Client: The target is ribosomal protein L7Ae from Bacillaceae.

Target sequence: MTASFLSFLGLAARAGRVKTGDDTVLKEMRKGSLHLVIIASDASPNTQKKFRDKSSYYHVPMLIAKDRDSLGQAIGKHSRVIVGVTDKGFANKLISMLDD

Starting binder: SREEREIEIHAGFIEIIREFYRRGFLRAALQLALFEIENVAERLRRARRERHRREYRELLRELFRLVREIREEIRRRRQ

Predicted structure:
């Protein structure tokens, strides 16, 4: 049985290695604490641009993946357009799972 | 210098992307490479010294080649 991107994101969230919410994610970026930003595919163009620009500025890898309902549900929340991963190992594993 | 350090950060990220590609994570490598192209292009637009502009252009050439390689491999696997 192959673990899914969303299932592993949930594991990262339960391990306390996920942040969400615009202000919280930006704060973690500024601190140098984020190793991956996931942007929902259905995030508005303004939201995508904002976080792409910030991710570029703070040198945080960025992926566009899934949708806001799937991301929110995976981490035990309502819909979420932005999810930050605060652990390098979890981040690298999630990146590798994008194809699967 | 600050700009030289910036250039090295981007070069390092390209190597990280190559590693994802080498390991066969093609969609991830492609997304990251396209993201990095935009990052480096913005830096090139803002760079004032010709030496730094030349270095950013070199990084962009590397990224375009990498994207081409990844896209070719994706096509090959579809066949």
């Amino acid at each position: 049985m192959t673990a899914s991107f969303l299932s592993f994101l949930g594991l990262a969230a339960r391990a306390g290695r996920v942040k969400t919410g615009d202000d919280t994610v930006l704060k973690e970026m500024r601190k140098g604490s984020l190793h991956l930003v996931i942007i929902a595919s259905d995030a508005s163009p303004n939201t995508q641009k904002k976080f792409r620009d910030k991710s570029s500025y703070y040198h945080v890898p960025m992926l566009i993946a899934k949708d806001r309902d799937s991301l929110g549900q995976a981490i035990g929340k309502h819909s979420r357009v932005i999810v930050g991963v605060t652990d390098k190992g979890f981040a690298n594993k999630l990146i590798s799972m994008l194809d699967d | 210098s600050r700009e030289e350090r910036e250039i090295e950060i981007h070069a390092g990220f390209i190597e990280i992307i190559r590693e994802f590609y080498r390991r066969g994570f093609l969609r991830a490598a492609l997304q990251l490479a396209l993201f990095e192209i935009e990052n480096v292009a913005e830096r090139l637009r803002r760079a004032r010294r010709e030496r730094h502009r030349r270095e950013y252009r070199e990084l962009l050439r590397e990224l375009f080649r990498l994207v081409r390689e990844i896209r070719e491999e994706i096509r090959r696997r579809r066949q």

Consultant: All structures here are computed, not measured, as is every verdict on whether a change strengthens, weakens or maintains binding.

Client: What does F25H/A28Y do to the binder?

Consultant: It is predicted to bind far worse. In the starting design, loop residue F25 rests against target S96, and A28 in helix 2 against target I95 and L98. Tyrosine may be too bulky for alanine's place, but the variant has no reliable pose to check.

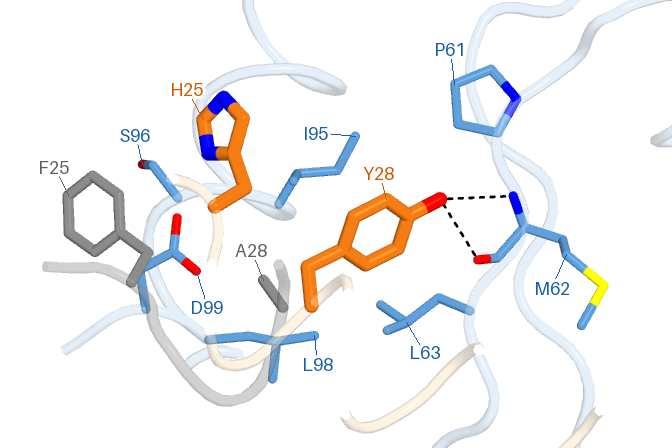
A28Y and F25H near target I95, S96 and L98, with old side chains gray, new ones orange and target residues blue. Dashes in these pictures mark polar contacts in a single prediction; the description keeps to bonds found in a majority of the models.

Client: And A28S/Q31M/F35Q, all in helix 2?

Consultant: A large predicted loss, with no dependable pose. Originally, Q31 hydrogen-bonds to the backbone of target I64, and F35 covers target R52, S55, S56, P61 and M62. Methionine cannot replace that bond, and the other changes make nonpolar contacts polar, so any could contribute.

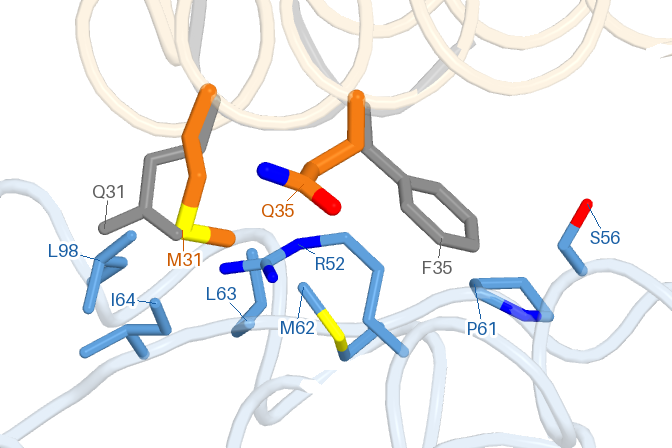
F35Q and Q31M overlaid on the earlier pose, near target R52, M62 and I64.

Client: How about I9L/L26K/R27I?

Consultant: Predicted binding falls sharply. I9 in helix 1 touches target H59, while L26 and R27 bond through their backbones to target D99. Isoleucine removes a positive charge beside that acid, which may matter, though the variant's placement is too uncertain to say.

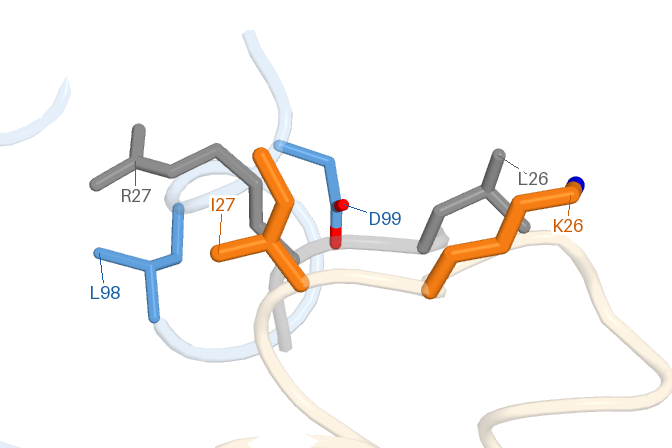
R27I and L26K beside target L98 and D99.

Client: What happens with I16R/F35Q/E38L?

Consultant: This step brings a large predicted gain and becomes the current lead. Where I16 had no lasting contact, the longer R16 reaches target H59 and bonds to its backbone. Q35 trades phenylalanine's broad coverage for a hydrogen bond to the backbone of target M62, still touching target R52. L38 lies against that arginine in place of a salt bridge.

The binder also shifts: I9 meets target Y57 and H10 bonds to target S56, while E6 loses its bond to target H59. Helix 1 may sit better this way, but no single change can take the credit.

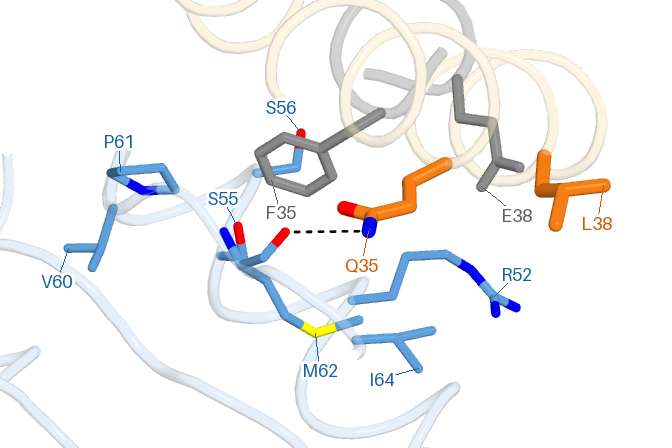
F35Q and E38L near target R52, S56 and M62.

Client: From that lead, R16K/F25V/L38I?

Consultant: It is predicted to bind much worse. K16 loses target H59, and the smaller V25 keeps target S96 but not I95, while I38 still touches target R52. Helix 1 slips back to its starting contacts, suggesting that even conservative changes can undo the new arrangement.

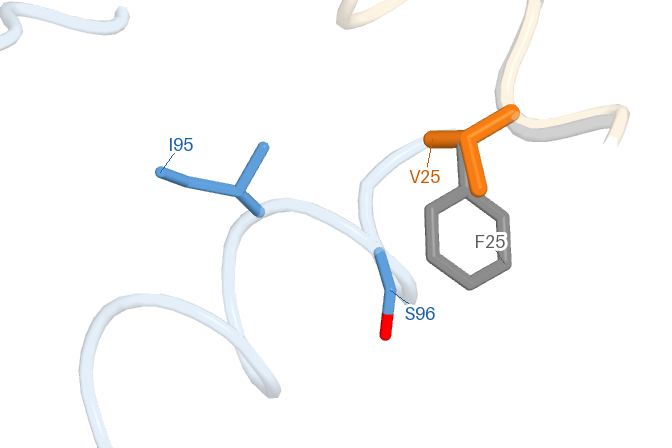
F25V near target I95 and S96, with the old binder overlaid on the new pose.

Client: And E36Q/R46A in helix 2?

Consultant: A predicted gain, making this the current lead. Q36 keeps glutamate's hydrogen bond to target S56 without the charge, and position 46 has no stable contact either way. H10 now nestles against target S56 and Y57, and F13 against target V60. Shedding charge may let helix 1 settle closer, though the changes cannot be separated.

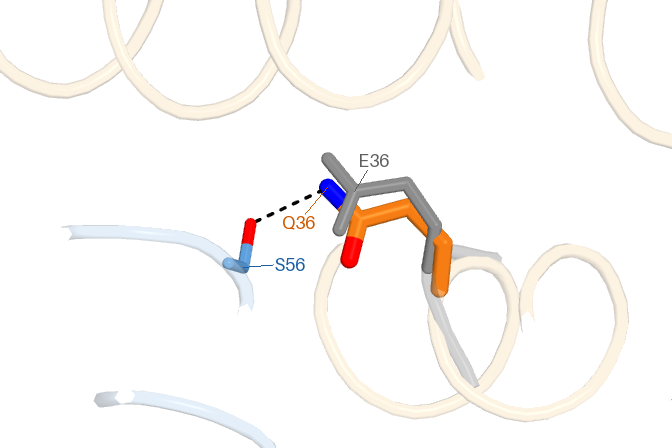
E36Q beside target S56.

Client: What about F25H/L34E?

Consultant: The predicted loss is large. H25 still touches target I95 and S96, and position 34 in helix 2 stays off the interface. However, H10 lets go of target S56 and Y57, and binder E42 approaches target D53, acid against acid. The more polar histidine may suit I95 less well.

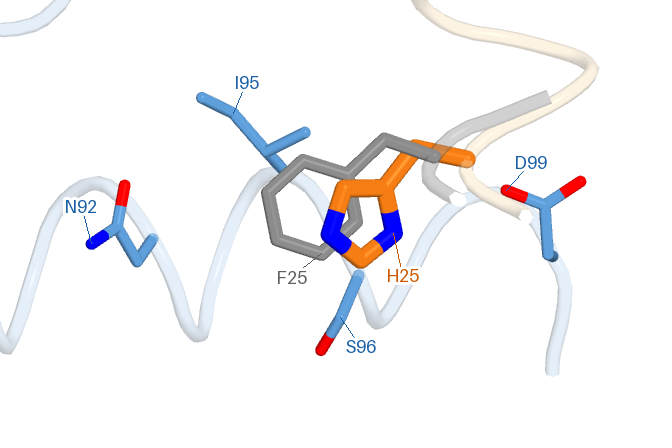
F25H near target I95 and S96.

Client: And R5E/F25H?

Consultant: That is predicted to bind far worse. H25 bonds to the backbone of target S96 but leaves I95. Position 5 in helix 1 holds no target contact before or after, yet the pose shifts and that helix returns to its starting contacts. The new bond apparently cannot compensate.

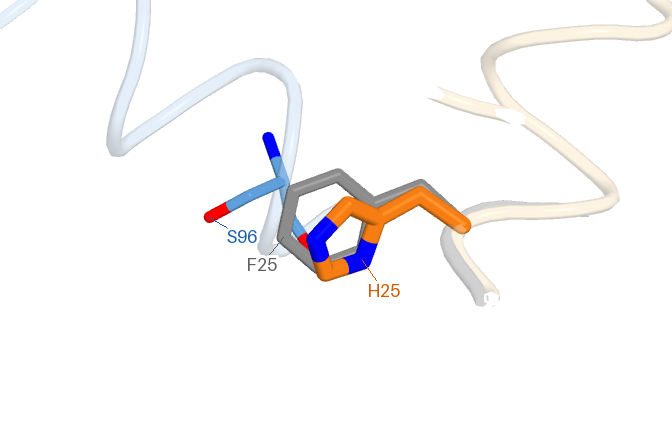
F25H beside target S96, with the old binder overlaid on the new pose.

Client: How does E6I/R27E fare?

Consultant: Predicted binding drops steeply, and no trustworthy pose emerges. In the current lead, E6 touches target Y57, and R27 lies along target L98 and D99. Glutamate beside D99 plausibly causes repulsion, although E6I may contribute.

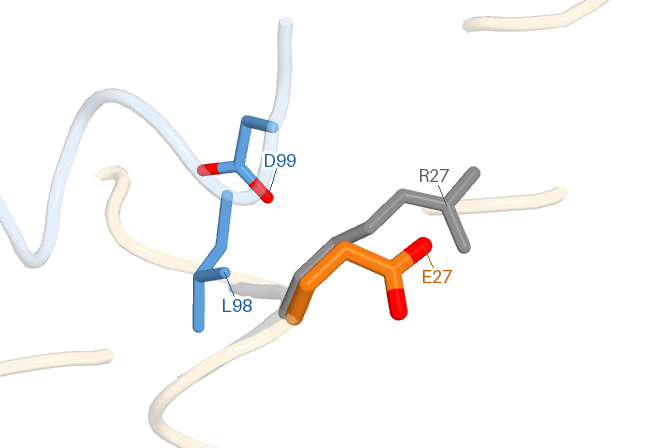
R27E near target L98 and D99.

Client: What does G12P/F25H/F64R give?

Consultant: A large predicted loss. P12 only grazes target H59, as glycine does, H25 keeps target I95 and S96, and binder position 64 in helix 3 stays clear of the target. H10 loses its packing on target S56 and Y57. Proline could distort helix 1, and arginine could disturb the fold.

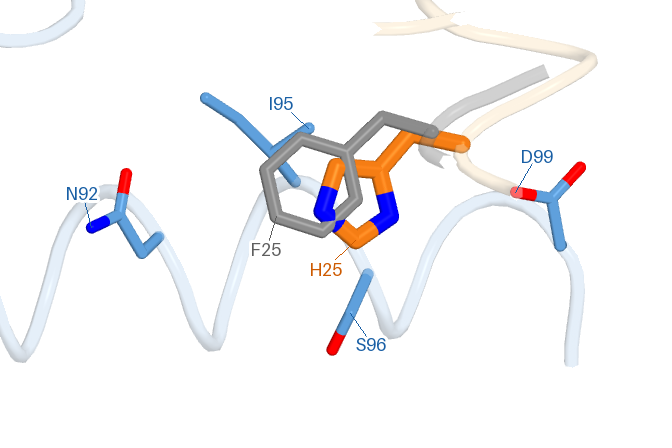
F25H next to target I95 and S96.

Client: And R5E/I17V, both in helix 1?

Consultant: It is predicted to bind worse. Neither position holds a target contact before or after, yet I9 loses its backbone bond to target H59, H10 leaves target S56, and E42 nears target D53. The effect seems indirect, and the contacts do not reveal its cause.

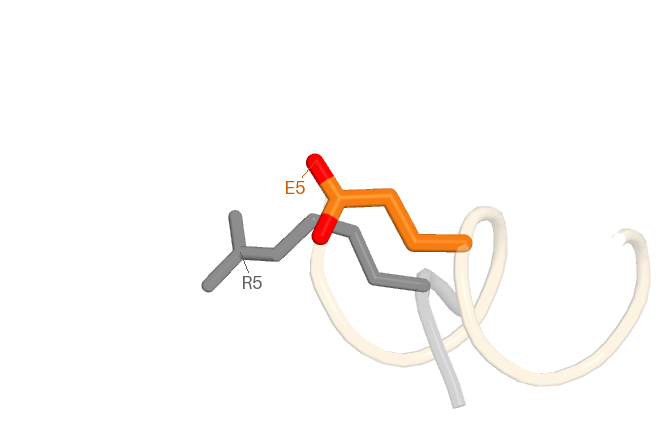
R5E, with no target residue near enough to show.

Client: What about G12P/F25H/L32V?

Consultant: Here the predicted loss is large. L32 in helix 2 sits against target P61 and M62, whereas the shorter valine only brushes M62. P12 presses on target H59 and H25 retains its neighbours, but H10's packing goes. Valine may underfill its site, though G12P/F25H has already appeared in a large loss without it.

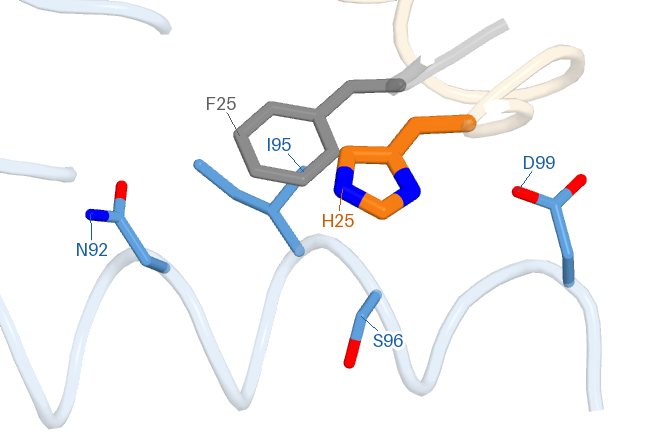
F25H alongside target I95 and S96.

Client: And I9Q/R16H/R23N in helix 1?

Consultant: Binding is predicted to weaken. Q9 adds a hydrogen bond to the backbone of target Y57, and H16 adds one to target H59. However, N23 gives up a faint contact with target N92, F13 loses its backbone bond to target H59, and F25 leaves target I95. The new bonds may not repay those losses.

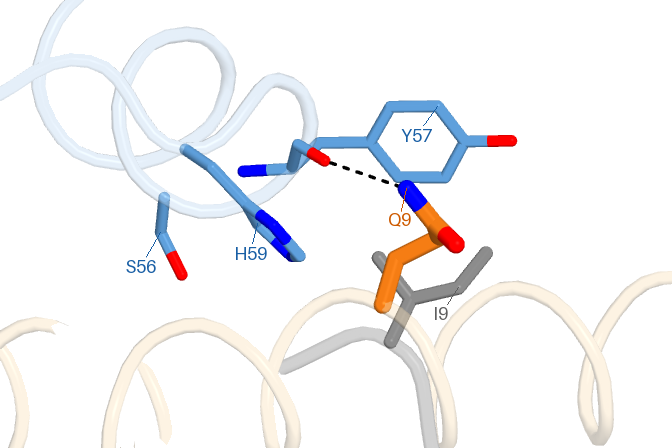
I9Q near target S56, Y57 and H59.

Client: What comes of R27E/Q35Y/N39D?

Consultant: It is predicted to bind far worse, with no reliable pose. In the lead, Q35 bonds to target M62's backbone, and N39, also in helix 2, to target R52. Tyrosine may not fit glutamine's geometry, and the new acids could repel target D99 and D53.

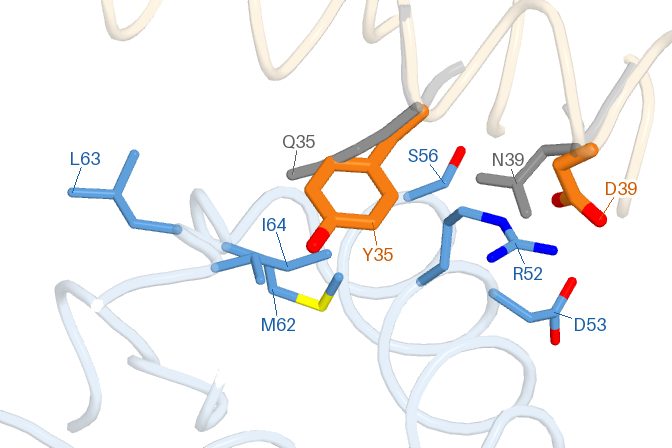
Q35Y and N39D overlaid on the earlier pose, near target R52, D53 and M62.

Client: And F13M/F25H/R43S?

Consultant: A large predicted loss. F13 spans target S56, H59 and V60, while M13 merely skims H59 and P61. H25 leaves target I95, and S43 in helix 2 forfeits a salt bridge to target D53. Flexible methionine may support helix 1 less well than a flat ring.

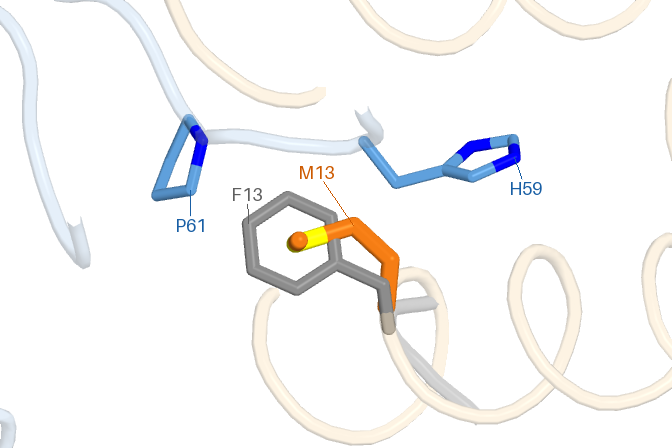
F13M near target H59 and P61, with the old binder overlaid on the new pose.

Client: What about just F13M/F25H?

Consultant: That too is predicted to bind far worse, so the loss does not require R43S. M13 again makes only glancing contact and H25 leaves target I95, while the pose shifts and I9 loses target Y57. Either missing phenylalanine could be responsible.

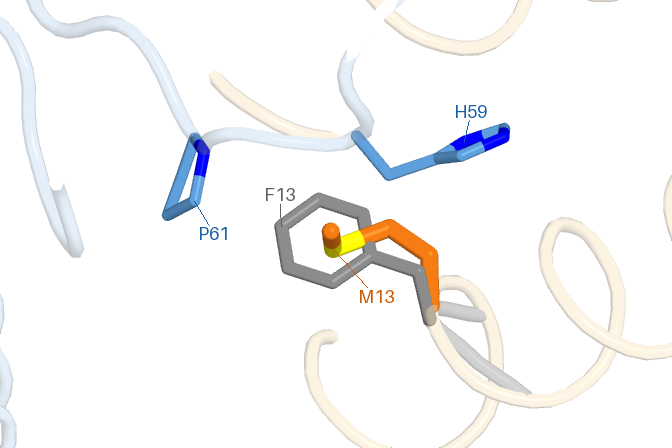
F13M beside target H59 and P61, with the old binder superimposed on the new pose.

Client: And L32V/E42W?

Consultant: Predicted binding falls a long way, and the pose is uncertain. In the lead, L32 covers target P61 and M62, and E42 in helix 2 lies against target K49. Valine shortens one contact, while tryptophan puts bulk where an acid meets a lysine; either might be costly.

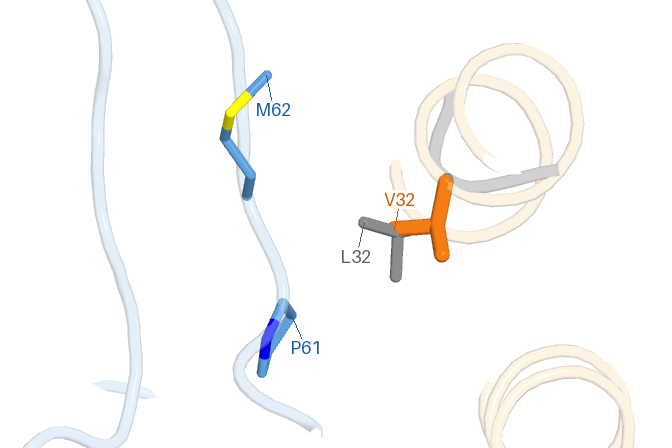
L32V near target P61 and M62.

Client: Which design comes out best?

Consultant: The one carrying I16R/F35Q/E38L and E36Q/R46A. It is predicted to bind far better than the start, with a confidently modelled interface.

Final sequence: SREEREIEIHAGFIERIREFYRRGFLRAALQLALQQILNVAERLRAARRERHRREYRELLRELFRLVREIREEIRRRRQ

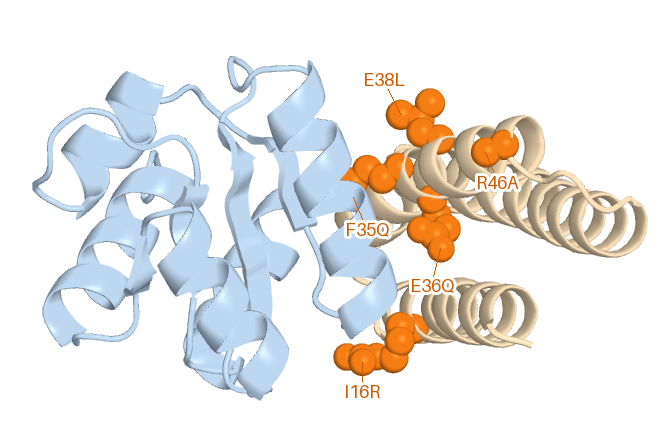
The final complex, with the target pale blue, the binder pale orange and side chains that differ from the start as orange spheres.

Client: So what does this target want from a binder?

Consultant: The predictions favor nonpolar contacts bordered by hydrogen bonds, though no step isolates a single change. Helix 1 covers target S56 to V60 with I9, H10, aromatic F13 and long R16. F20 and F25 supply nonpolar rings against target I95, while L26 and positively charged R27 meet target D99.

In helix 2, leucines at 32 and 38 suit target P61 and R52. Neutral amides at 31, 35, 36 and 39 bond to target I64, M62, S56 and R52 respectively, while E42 faces target K49 and R43 pairs with target D53.

The predicted losses argue against replacing F13 or F25, shortening L32, adding bulk at 28, putting proline in helix 1, or bringing binder acids close to target D99 and D53.